# Tuning a minibinder against a CAP10 domain protein

Let's begin with the surface the binder covered. On our target, a glycosyl transferase CAP10 domain-containing protein from the PVC group, it ran from a helix near the amino terminus, rich in aromatic and aliphatic side chains, to a polar region dotted with arginines and lysines. The 65-residue binder laid two helices against the first part and an aspartate-rich loop across the second.

The target sequence: MKQITNQRARKVLYYARGFSQQFLVPNAFYRSQLERKLARLGEYDRSEVERRVNYYNRLDADFQVSGDAALLKDIPFSSKTVYYYDLREILRHFPARAAVDYLFGDIYWIAERPSLVKSRPISEDNANSVVINMEKLRHFRPIRDELPYDEKIDKLVWRGAGWQEHRKEFLRRCCGHPLCDVGQVNTPEEGTPPEWNKPKMTVPEQLRYKFILSIEGNDVATNLKWISQSNSLCFMTKPKIESWFMEGCLVASKHYVEVRDDYADLGEKVEYYVRNPDEAKAIIKNSQDYYRSFCDPRLEELVSLLVVKKYLEKAGQY

The starting binder: RRFESYEEFREKFMELFEEFFLKAYEVFDDNDDDGDDDDDDDDEEYKELNKIFIEFFEKGEKLFR

Modelled complex:
Amino acid sequence: MKQITNQRARKVLYYARGFSQQFLVPNAFYRSQLERKLARLGEYDRSEVERRVNYYNRLDADFQVSGDAALLKDIPFSSKTVYYYDLREILRHFPARAAVDYLFGDIYWIAERPSLVKSRPISEDNANSVVINMEKLRHFRPIRDELPYDEKIDKLVWRGAGWQEHRKEFLRRCCGHPLCDVGQVNTPEEGTPPEWNKPKMTVPEQLRYKFILSIEGNDVATNLKWISQSNSLCFMTKPKIESWFMEGCLVASKHYVEVRDDYADLGEKVEYYVRNPDEAKAIIKNSQDYYRSFCDPRLEELVSLLVVKKYLEKAGQY
Amino acid sequence: RRFESYEEFREKFMELFEEFFLKAYEVFDDNDDDGDDDDDDDDEEYKELNKIFIEFFEKGEKLFR
């Protein structure tokens, strides 16, 4: 399956699709498709699909939606346009007078009531935060990496916005480390060292490096998903926030190289994997396989529909 | 009735779509979605595309509803 990797084309086509579907395709068409799309479950391992659905939607008790819950026929347009279209694409399959609670944006807390969200804290008590696949344009960005690992540069790279204190702590420890090419790309805040700032780097430029760091922002790290599909080795602290990518299921030393929250072991681990390329490539292979499990759009739509179906059933609306 | 025919509807839709496409194309270069890891709310190119799209959406609401 061919993926578009030109980012301008991807963005324009995404919005063109959303606008076209909104104005050219009535909700009744989507409602007529629901039962056929749910029947796709027969094409997949039922227990694996149900495991994913129950991972995202952990609701086990009936509830009532809030008095402010949006009717599916009346989901208001939002300036968070990608969240709006990604959510709307799924919700319009369901009865027009059903209602949901949802939160757009970087949600790094557990919702106060059952709500559809992009992300949530990894926790045993996060059932109110029902994960749905939103902001796909930024987070499930396809990339093309044809440079073999062995031909890449023996350094770790990171470029990102250094707004959060934990990203500043990383920069403080690791900016200037001889095995690291790391920096922030935002306008520097008063009192921060000027040497933290470095030029932006494109994804292809970063893919020339053997090691790429992923650091959570307000919630999940955007770059984790494109690193995971690449020939480069992902370094990160243990994830604290999860999204559709099921970050809580990533296993240290299997899918990524785990570093301490204080980054004290970063240099030592970079040196280790420079010396141990076969171990690095084994982790890269596992990471690629993990990413690939999210790449069947028919399956991802089915799982999304089942997550919402379960939400509505627990709300007494389906 | 907003339009006299499907052909008139389609023509107005394509005019609006073309306007959006040309404006959006002007905002980005070939590396417009760089690899820098920032939060959703801090992506300036994303914010600019959003503004263009909201204008496009509002025009569509006026034409088609």

Every structure and binding effect you'll meet here was computed, not measured. In each round, a script made substitutions in the binder, and the variant was compared with the parent sequence, meaning the best design up to then.

## Round 1

We began in the loop with p.Asp33Gly + p.Asp36Pro. Asp33 formed a salt bridge with target Arg141, while Asp36 lay against target Val185 and Lys200 and hydrogen-bonded to the Met201 backbone.

The modelled complex seemed just as tightly bound. Gly33 had no lasting contact, and Pro36 rested on target Arg159, Val185 and Lys200. The lost polar contacts were apparently dispensable or offset.

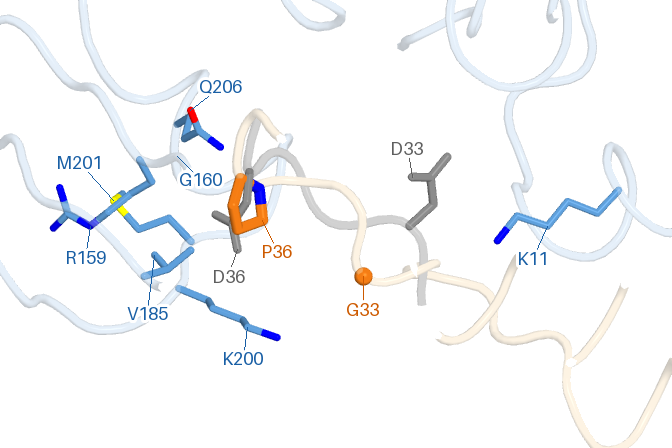
The p.Asp36Pro and p.Asp33Gly sites near target Arg159, Val185 and Lys200, with old side chains gray, new ones orange and target residues blue. Each close-up shows one of several predicted models, with close polar atoms joined by dashes; a bond that most other predictions lack is treated as absent in the text.

## Round 2

Next came p.Tyr25Asn + p.Asp32Phe + p.Gly60Ala. Tyr25, in the first helix, leaned on target Arg8 and hydrogen-bonded to it. Loop residue Asp32 and second-helix Gly60 only grazed the target.

We expected binding on par with the parent's. Asn25 let go of the target, Phe32 merely brushed its Arg8, and Ala60 reached its Phe19. Gains and losses may have cancelled.

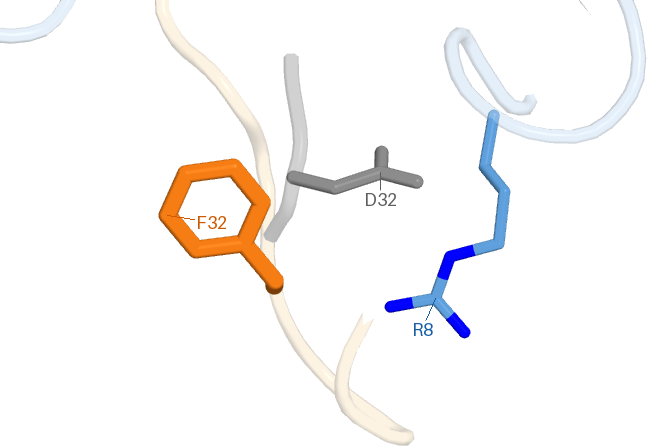
The p.Asp32Phe site beside target Arg8, with the old binder laid onto the new pose.

## Round 3

In p.Tyr6Trp + p.Asn50Asp, Tyr6 had no steady partner, while second-helix Asn50 hydrogen-bonded to target Tyr15, Thr81 and the Ser79 backbone.

Predicted affinity probably stayed level. Trp6 found no partner either. Asp50 kept the bonds to target Tyr15 and Thr81 but lost the Ser79 bond, as suits a carboxylate that can accept hydrogen bonds but not donate them.

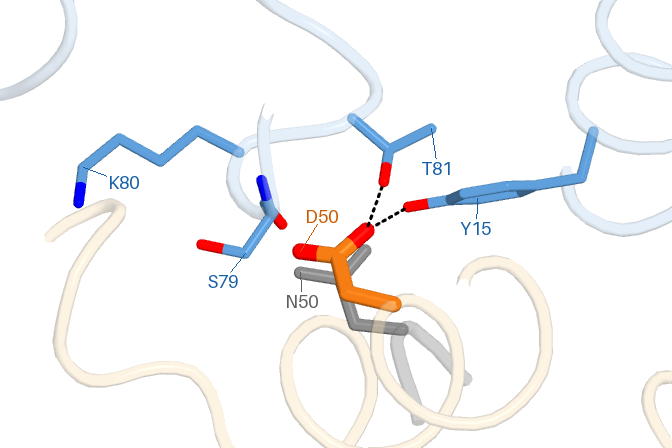
The p.Asn50Asp site with target Tyr15, Ser79 and Thr81.

## Round 4

We returned to the loop with p.Asp33Asn + p.Asp36Leu + p.Asp41Glu. Asp33 paired with target Arg141, Asp36 met target Val185, Lys200 and Met201, and Asp41 formed a salt bridge with target Lys80, close to acidic Asp106.

Our model suggested that recognition was unaffected. Asn33 shifted to target Lys200, and Leu36 sat where proline had. Glu41 preserved both the attraction and the nearby like charge, so the longer side chain probably changed little.

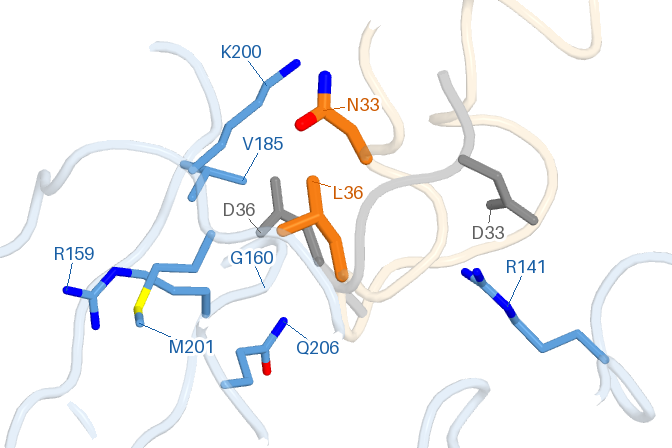
The p.Asp36Leu and p.Asp33Asn sites with target Arg141, Arg159, Val185 and Lys200.

## Round 5

Then came p.Asp33Gly + p.Asp37Gly + p.Asp39Gly. Besides Asp33's salt bridge, this involved Asp37's link to target Arg167 and its hydrogen bonds to the target backbone. Asp39 bonded to target Gln164 and Asn218, near acidic Asp106 and Asp219.

The computed complex seemed about as tightly bound. Gly37 retained a backbone bond to target Arg167, while the other new glycines hardly made contact. Perhaps relief from charge repulsion balanced the losses, or these bonds offered little over bonding to water.

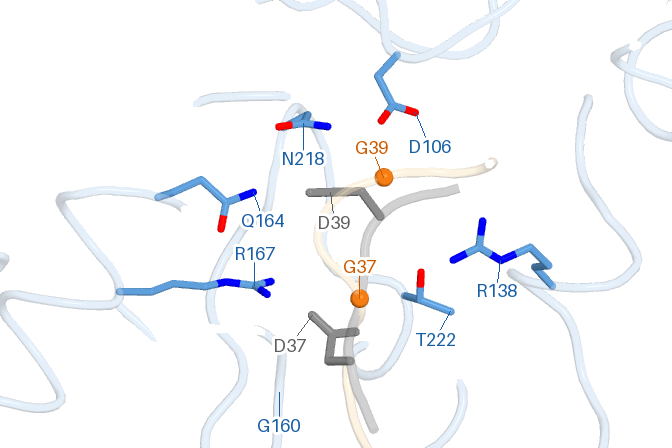
The p.Asp37Gly and p.Asp39Gly sites with target Asp106, Gln164, Arg167 and Asn218.

## Round 6

We tried p.Phe20Leu + p.Asp34Ser + p.Asp37Gly. First-helix Phe20 rested against target Tyr15, Asp34's backbone bonded to target Arg141, and Asp37 held its network around target Arg167.

Expected binding matched the parent's. Leu20 moved to target Phe19, keeping a hydrophobic contact, while Ser34 and Gly37 only skimmed the surface. Again, Asp37's network looked less important than its extent implied.

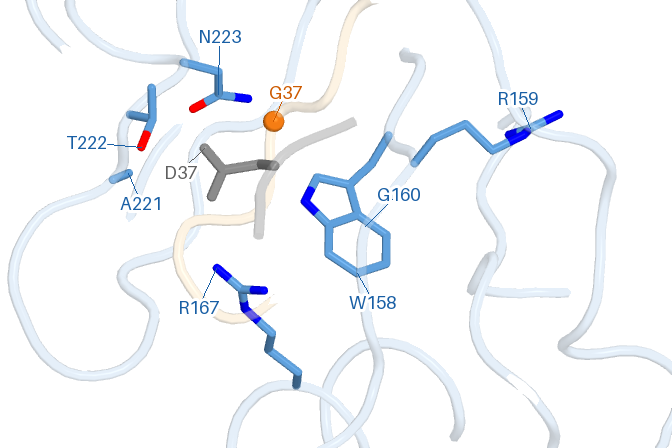
The p.Asp37Gly site with target Arg167, Thr222 and Asn223.

## Round 7

Now consider p.Phe13Val + p.Phe20Asn + p.Glu45Asn. In the first helix, Phe13 covered target Phe19, Ser20 and Leu24, and Phe20 met target Tyr15. Second-helix Glu45 just brushed target Lys11.

Predicted affinity probably sank below the parent's. No reliable bound arrangement emerged, so we couldn't read new contacts. Shrinking one hydrophobic residue and making another polar plausibly undermined the helix's binding face, though no single substitution could be blamed.

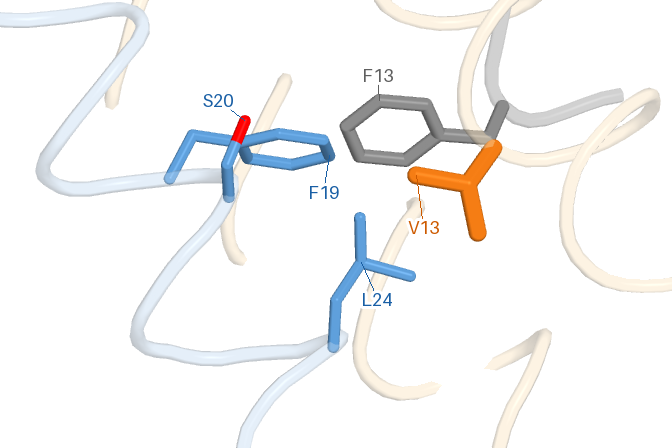
The p.Phe13Val site with target Phe19, Ser20 and Leu24.

## Round 8

Next was p.Phe17Leu + p.Phe21Ile + p.Asp36Pro. First-helix Phe17 and Phe21 faced target Ala16 and Val12 respectively, and loop residue Asp36 lay by target Val185 and Lys200.

Our model suggested greatly enhanced recognition, and this became the parent sequence. Leu17 touched target Ala16 and Phe19, while Ile21 and Pro36 kept the Val12, Val185 and Lys200 contacts. Binder Tyr25 now reached target Val12, and binder Glu61 reached target Phe23. Since Pro36 had appeared in round 1 without a gain, a closer helix fit seemed the likelier explanation, though nothing isolated it.

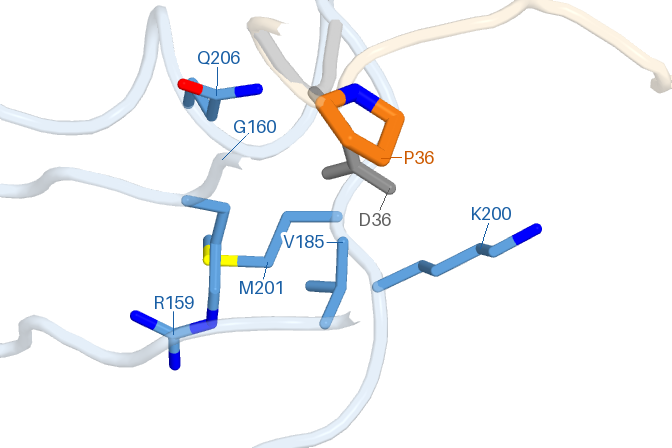
The p.Asp36Pro site with target Val185, Lys200 and Met201.

## Round 9

We moved to p.Glu4Leu + p.Phe53His + p.Ile54Ala. Glu4 had no steady contact. In the second helix, Phe53 nestled among target Tyr15, Phe19, Phe77, Thr81 and Tyr85, and Ile54 touched target Phe77 and Ser79.

The modelled complex seemed more tightly bound, so all three were carried forward. Leu4 stayed off the interface. His53 gave up target Phe19 but hydrogen-bonded to Tyr85, and Ala54 still met target Phe77. A compact polar ring with a small neighbour may have suited this tyrosine-lined spot.

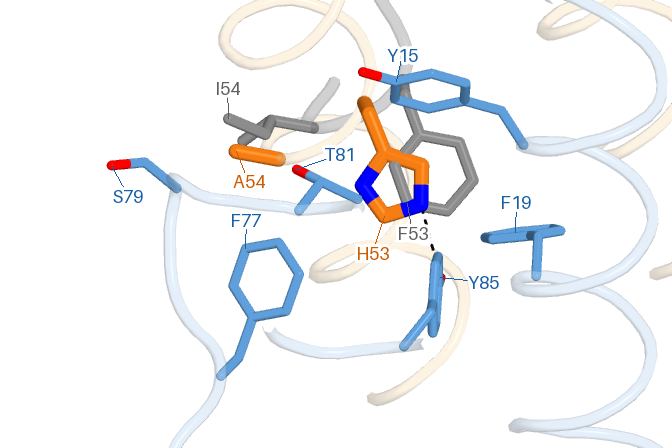
The p.Phe53His and p.Ile54Ala sites with target Tyr15, Phe77 and Tyr85.

## Round 10

Then we had p.Leu17Val + p.Ile21Phe + p.His53Tyr. Leu17 touched target Ala16, Ile21 touched target Val12 and Ala16, and His53 bonded to target Tyr85.

We expected binding far weaker than the parent's. Val17 shifted to target Phe19, and Phe21 touched only Val12. Tyr53 kept the Tyr85 bond and added one to the target's Phe19 backbone, yet binder Phe57 lost target Tyr84 and Tyr85. The larger rings may have disturbed how the helices sat; an extra hydrogen bond was no guarantee.

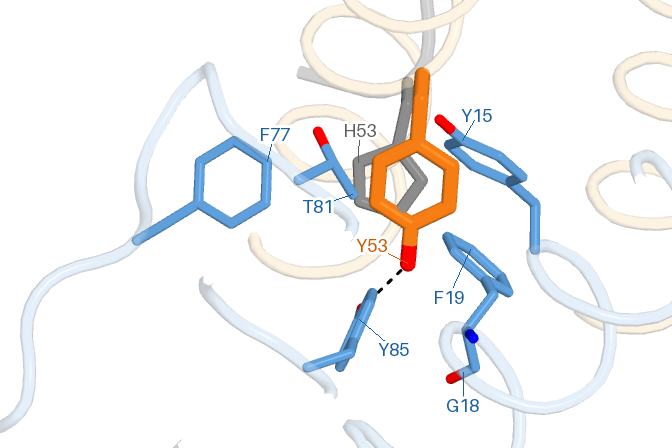
The p.His53Tyr site with target Tyr15, Phe19, Phe77 and Tyr85.

## Round 11

Both substitutions in p.Ala54Leu + p.Glu61Arg fell in the second helix, where Ala54 touched target Phe77 and Glu61 touched target Phe23.

Predicted affinity probably fell. Leu54 still met target Phe77, Arg61 scarcely reached Phe23, and binder Phe57 again lost target Tyr84 and Tyr85. Bulk at position 54 may have propped the helix away, although the charge reversal could also have mattered.

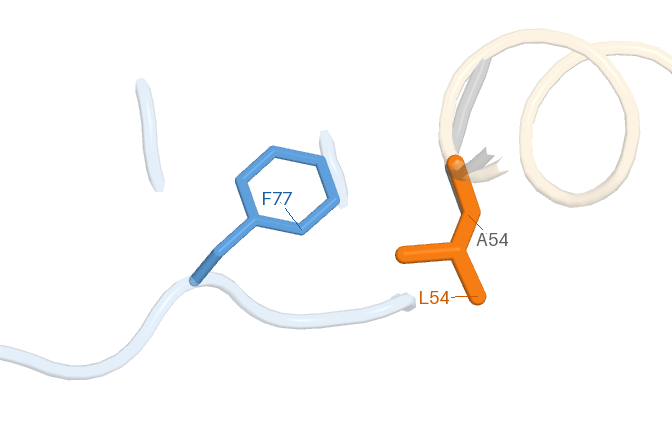
The p.Ala54Leu site beside target Phe77.

## Round 12

We tried p.Leu17Trp + p.Asp42Gly + p.Asp43Pro. Leu17 rested on target Ala16. In the loop, Asp42 grazed target Trp163 and Asn218, and Asp43 formed a salt bridge with target Arg138.

Our model suggested no real change in recognition. Trp17 spread over target Ala16, Phe19 and Ser20 and bonded to the Ala16 backbone, but binder Ile21 and Phe28 lost target Val12, perhaps cancelling the gain. Pro43 lay against target Arg138 without the salt bridge, and Gly42 only brushed it.

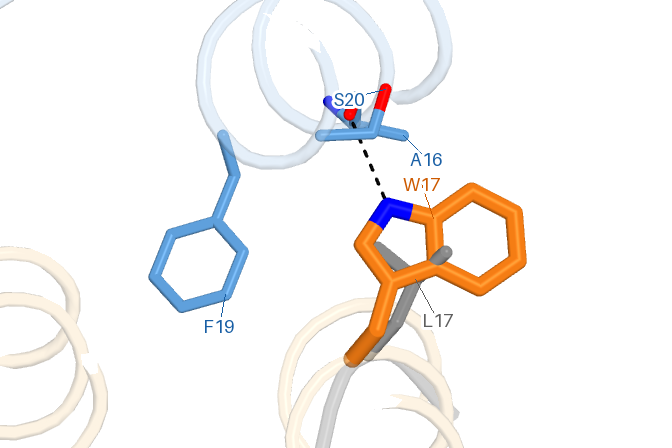
The p.Leu17Trp site with target Ala16, Phe19 and Ser20.

## Round 13

Next came p.Asp29Gln + p.Asp38Lys + p.Tyr46Gln. In the loop, Asp29 skimmed target Arg8 and Asp38 paired with target Arg138. Second-helix Tyr46 lay among target Lys11, Tyr15, Leu137 and Arg138.

The computed complex seemed just as tightly bound. Gln29 had no steady partner, Lys38 kept a backbone bond to target Arg138, and Gln46 bonded to target Glu135. The contacts didn't explain why reversing a charge cost so little.

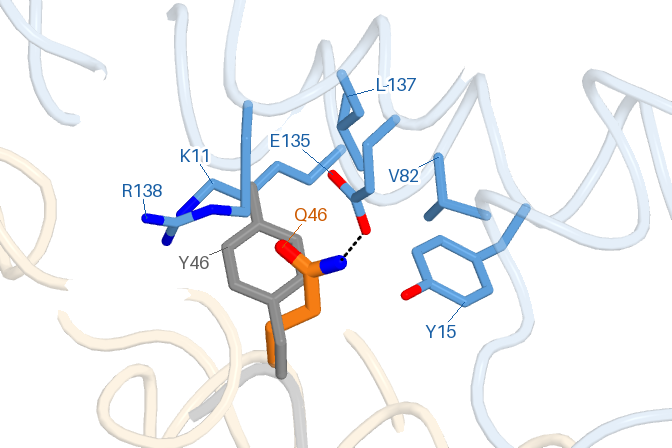
The p.Tyr46Gln site with target Lys11, Tyr15, Glu135 and Arg138.

## Round 14

In p.Asp29Tyr + p.Asp37Glu + p.Phe57Asn, Asp29 grazed target Arg8 and Asp37 held its network around target Arg167. Second-helix Phe57 sat among target Gln22, Phe23, Phe77, Tyr84 and Tyr85.

Expected binding was weaker than the parent's. Tyr29 remained peripheral, Glu37 lost the network, and Asn57 bonded to target Gln22 but kept only Phe77 among the aromatics. Because glycine had been tolerated at position 37, losing the Phe57 ring was the likelier cost, though glutamate might also have fitted poorly.

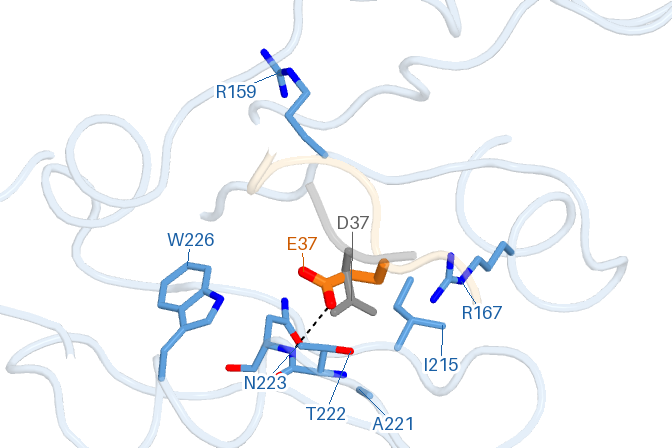
The p.Asp37Glu site with target Arg167, Thr222 and Asn223.

## Round 15

We turned to p.Phe28Leu + p.Phe64Met. Phe28, just past the first helix, lay against target Arg8, Lys11 and Val12. Phe64, ending the second helix, touched target Phe23.

Predicted affinity probably rose, and this became the parent sequence. Leu28 kept target Arg8 and Lys11, Met64 kept Phe23, and binder Phe9 now reached that same ring. More flexible side chains may have settled better at these edges, but we couldn't divide the credit.

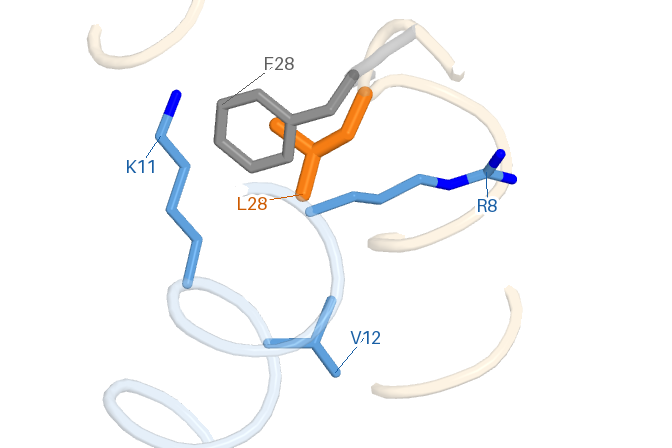
The p.Phe28Leu site with target Arg8, Lys11 and Val12.

## Round 16

Then came p.Leu28Tyr + p.Asp43Leu + p.Glu61Lys. Leu28 touched target Arg8 and Lys11, Asp43 paired with target Arg138, and Glu61 met target Phe23.

Our model suggested that recognition was hindered. Each new residue kept its neighbours, but Leu43 couldn't form the salt bridge, and binder Asp40 lost some contact with target Tyr83. That salt bridge had been expendable in round 12, so the ring at 28 or the positive charge at 61 seemed likelier causes.

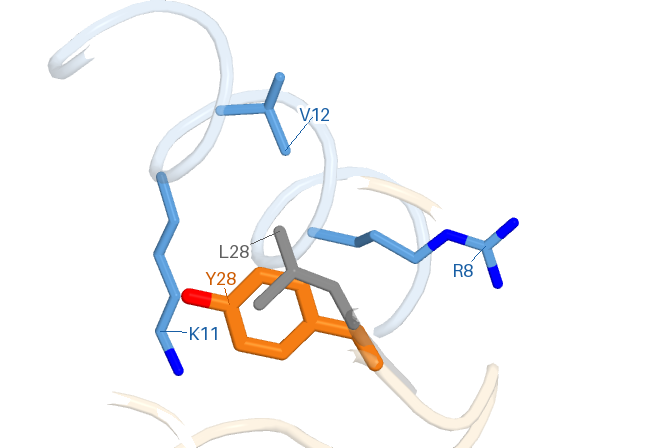
The p.Leu28Tyr site with target Arg8, Lys11 and Val12.

## The resulting design

The best design was the round 15 variant: RRFLSYEEFREKFMELLEEFILKAYEVLDDNDDDGPDDDDDDDEEYKELNKIHAEFFEKGEKLMR

It carried p.Glu4Leu + p.Phe17Leu + p.Phe21Ile + p.Phe28Leu + p.Asp36Pro + p.Phe53His + p.Ile54Ala + p.Phe64Met. Its interface was confidently modelled, and its predicted binding was far stronger than the starting binder's.

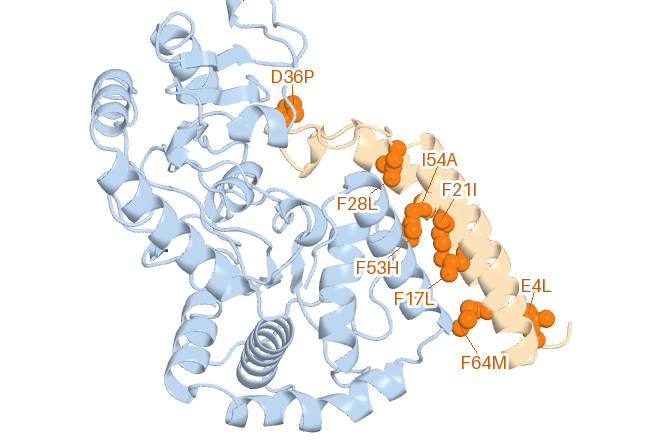
The whole final complex, with the target pale blue, the binder pale orange and side chains that differ from the start as orange spheres.

## What this target wants

The predictions favored a well-fitted hydrophobic face against the target's amino-terminal helix and neighbouring aromatics. That meant keeping binder Phe13 over target Phe19 and Leu24, a hydrophobic residue at 20, and Phe57 among target Phe23, Phe77, Tyr84 and Tyr85. Around these, they favored aliphatic side chains at binder positions 17, 21 and 28, histidine at 53, alanine at 54 and methionine at 64. Because substitutions came in groups, each preference remained an inference.

The acidic loop complemented target Lys80, Lys118, Arg138 and Arg141, yet tolerated many changes; its Asp40 was never varied. The predictions argued against variants that shrank the aromatic anchors or made them polar, added bulk at 21, 28, 53 or 54, or put a positive charge at 61.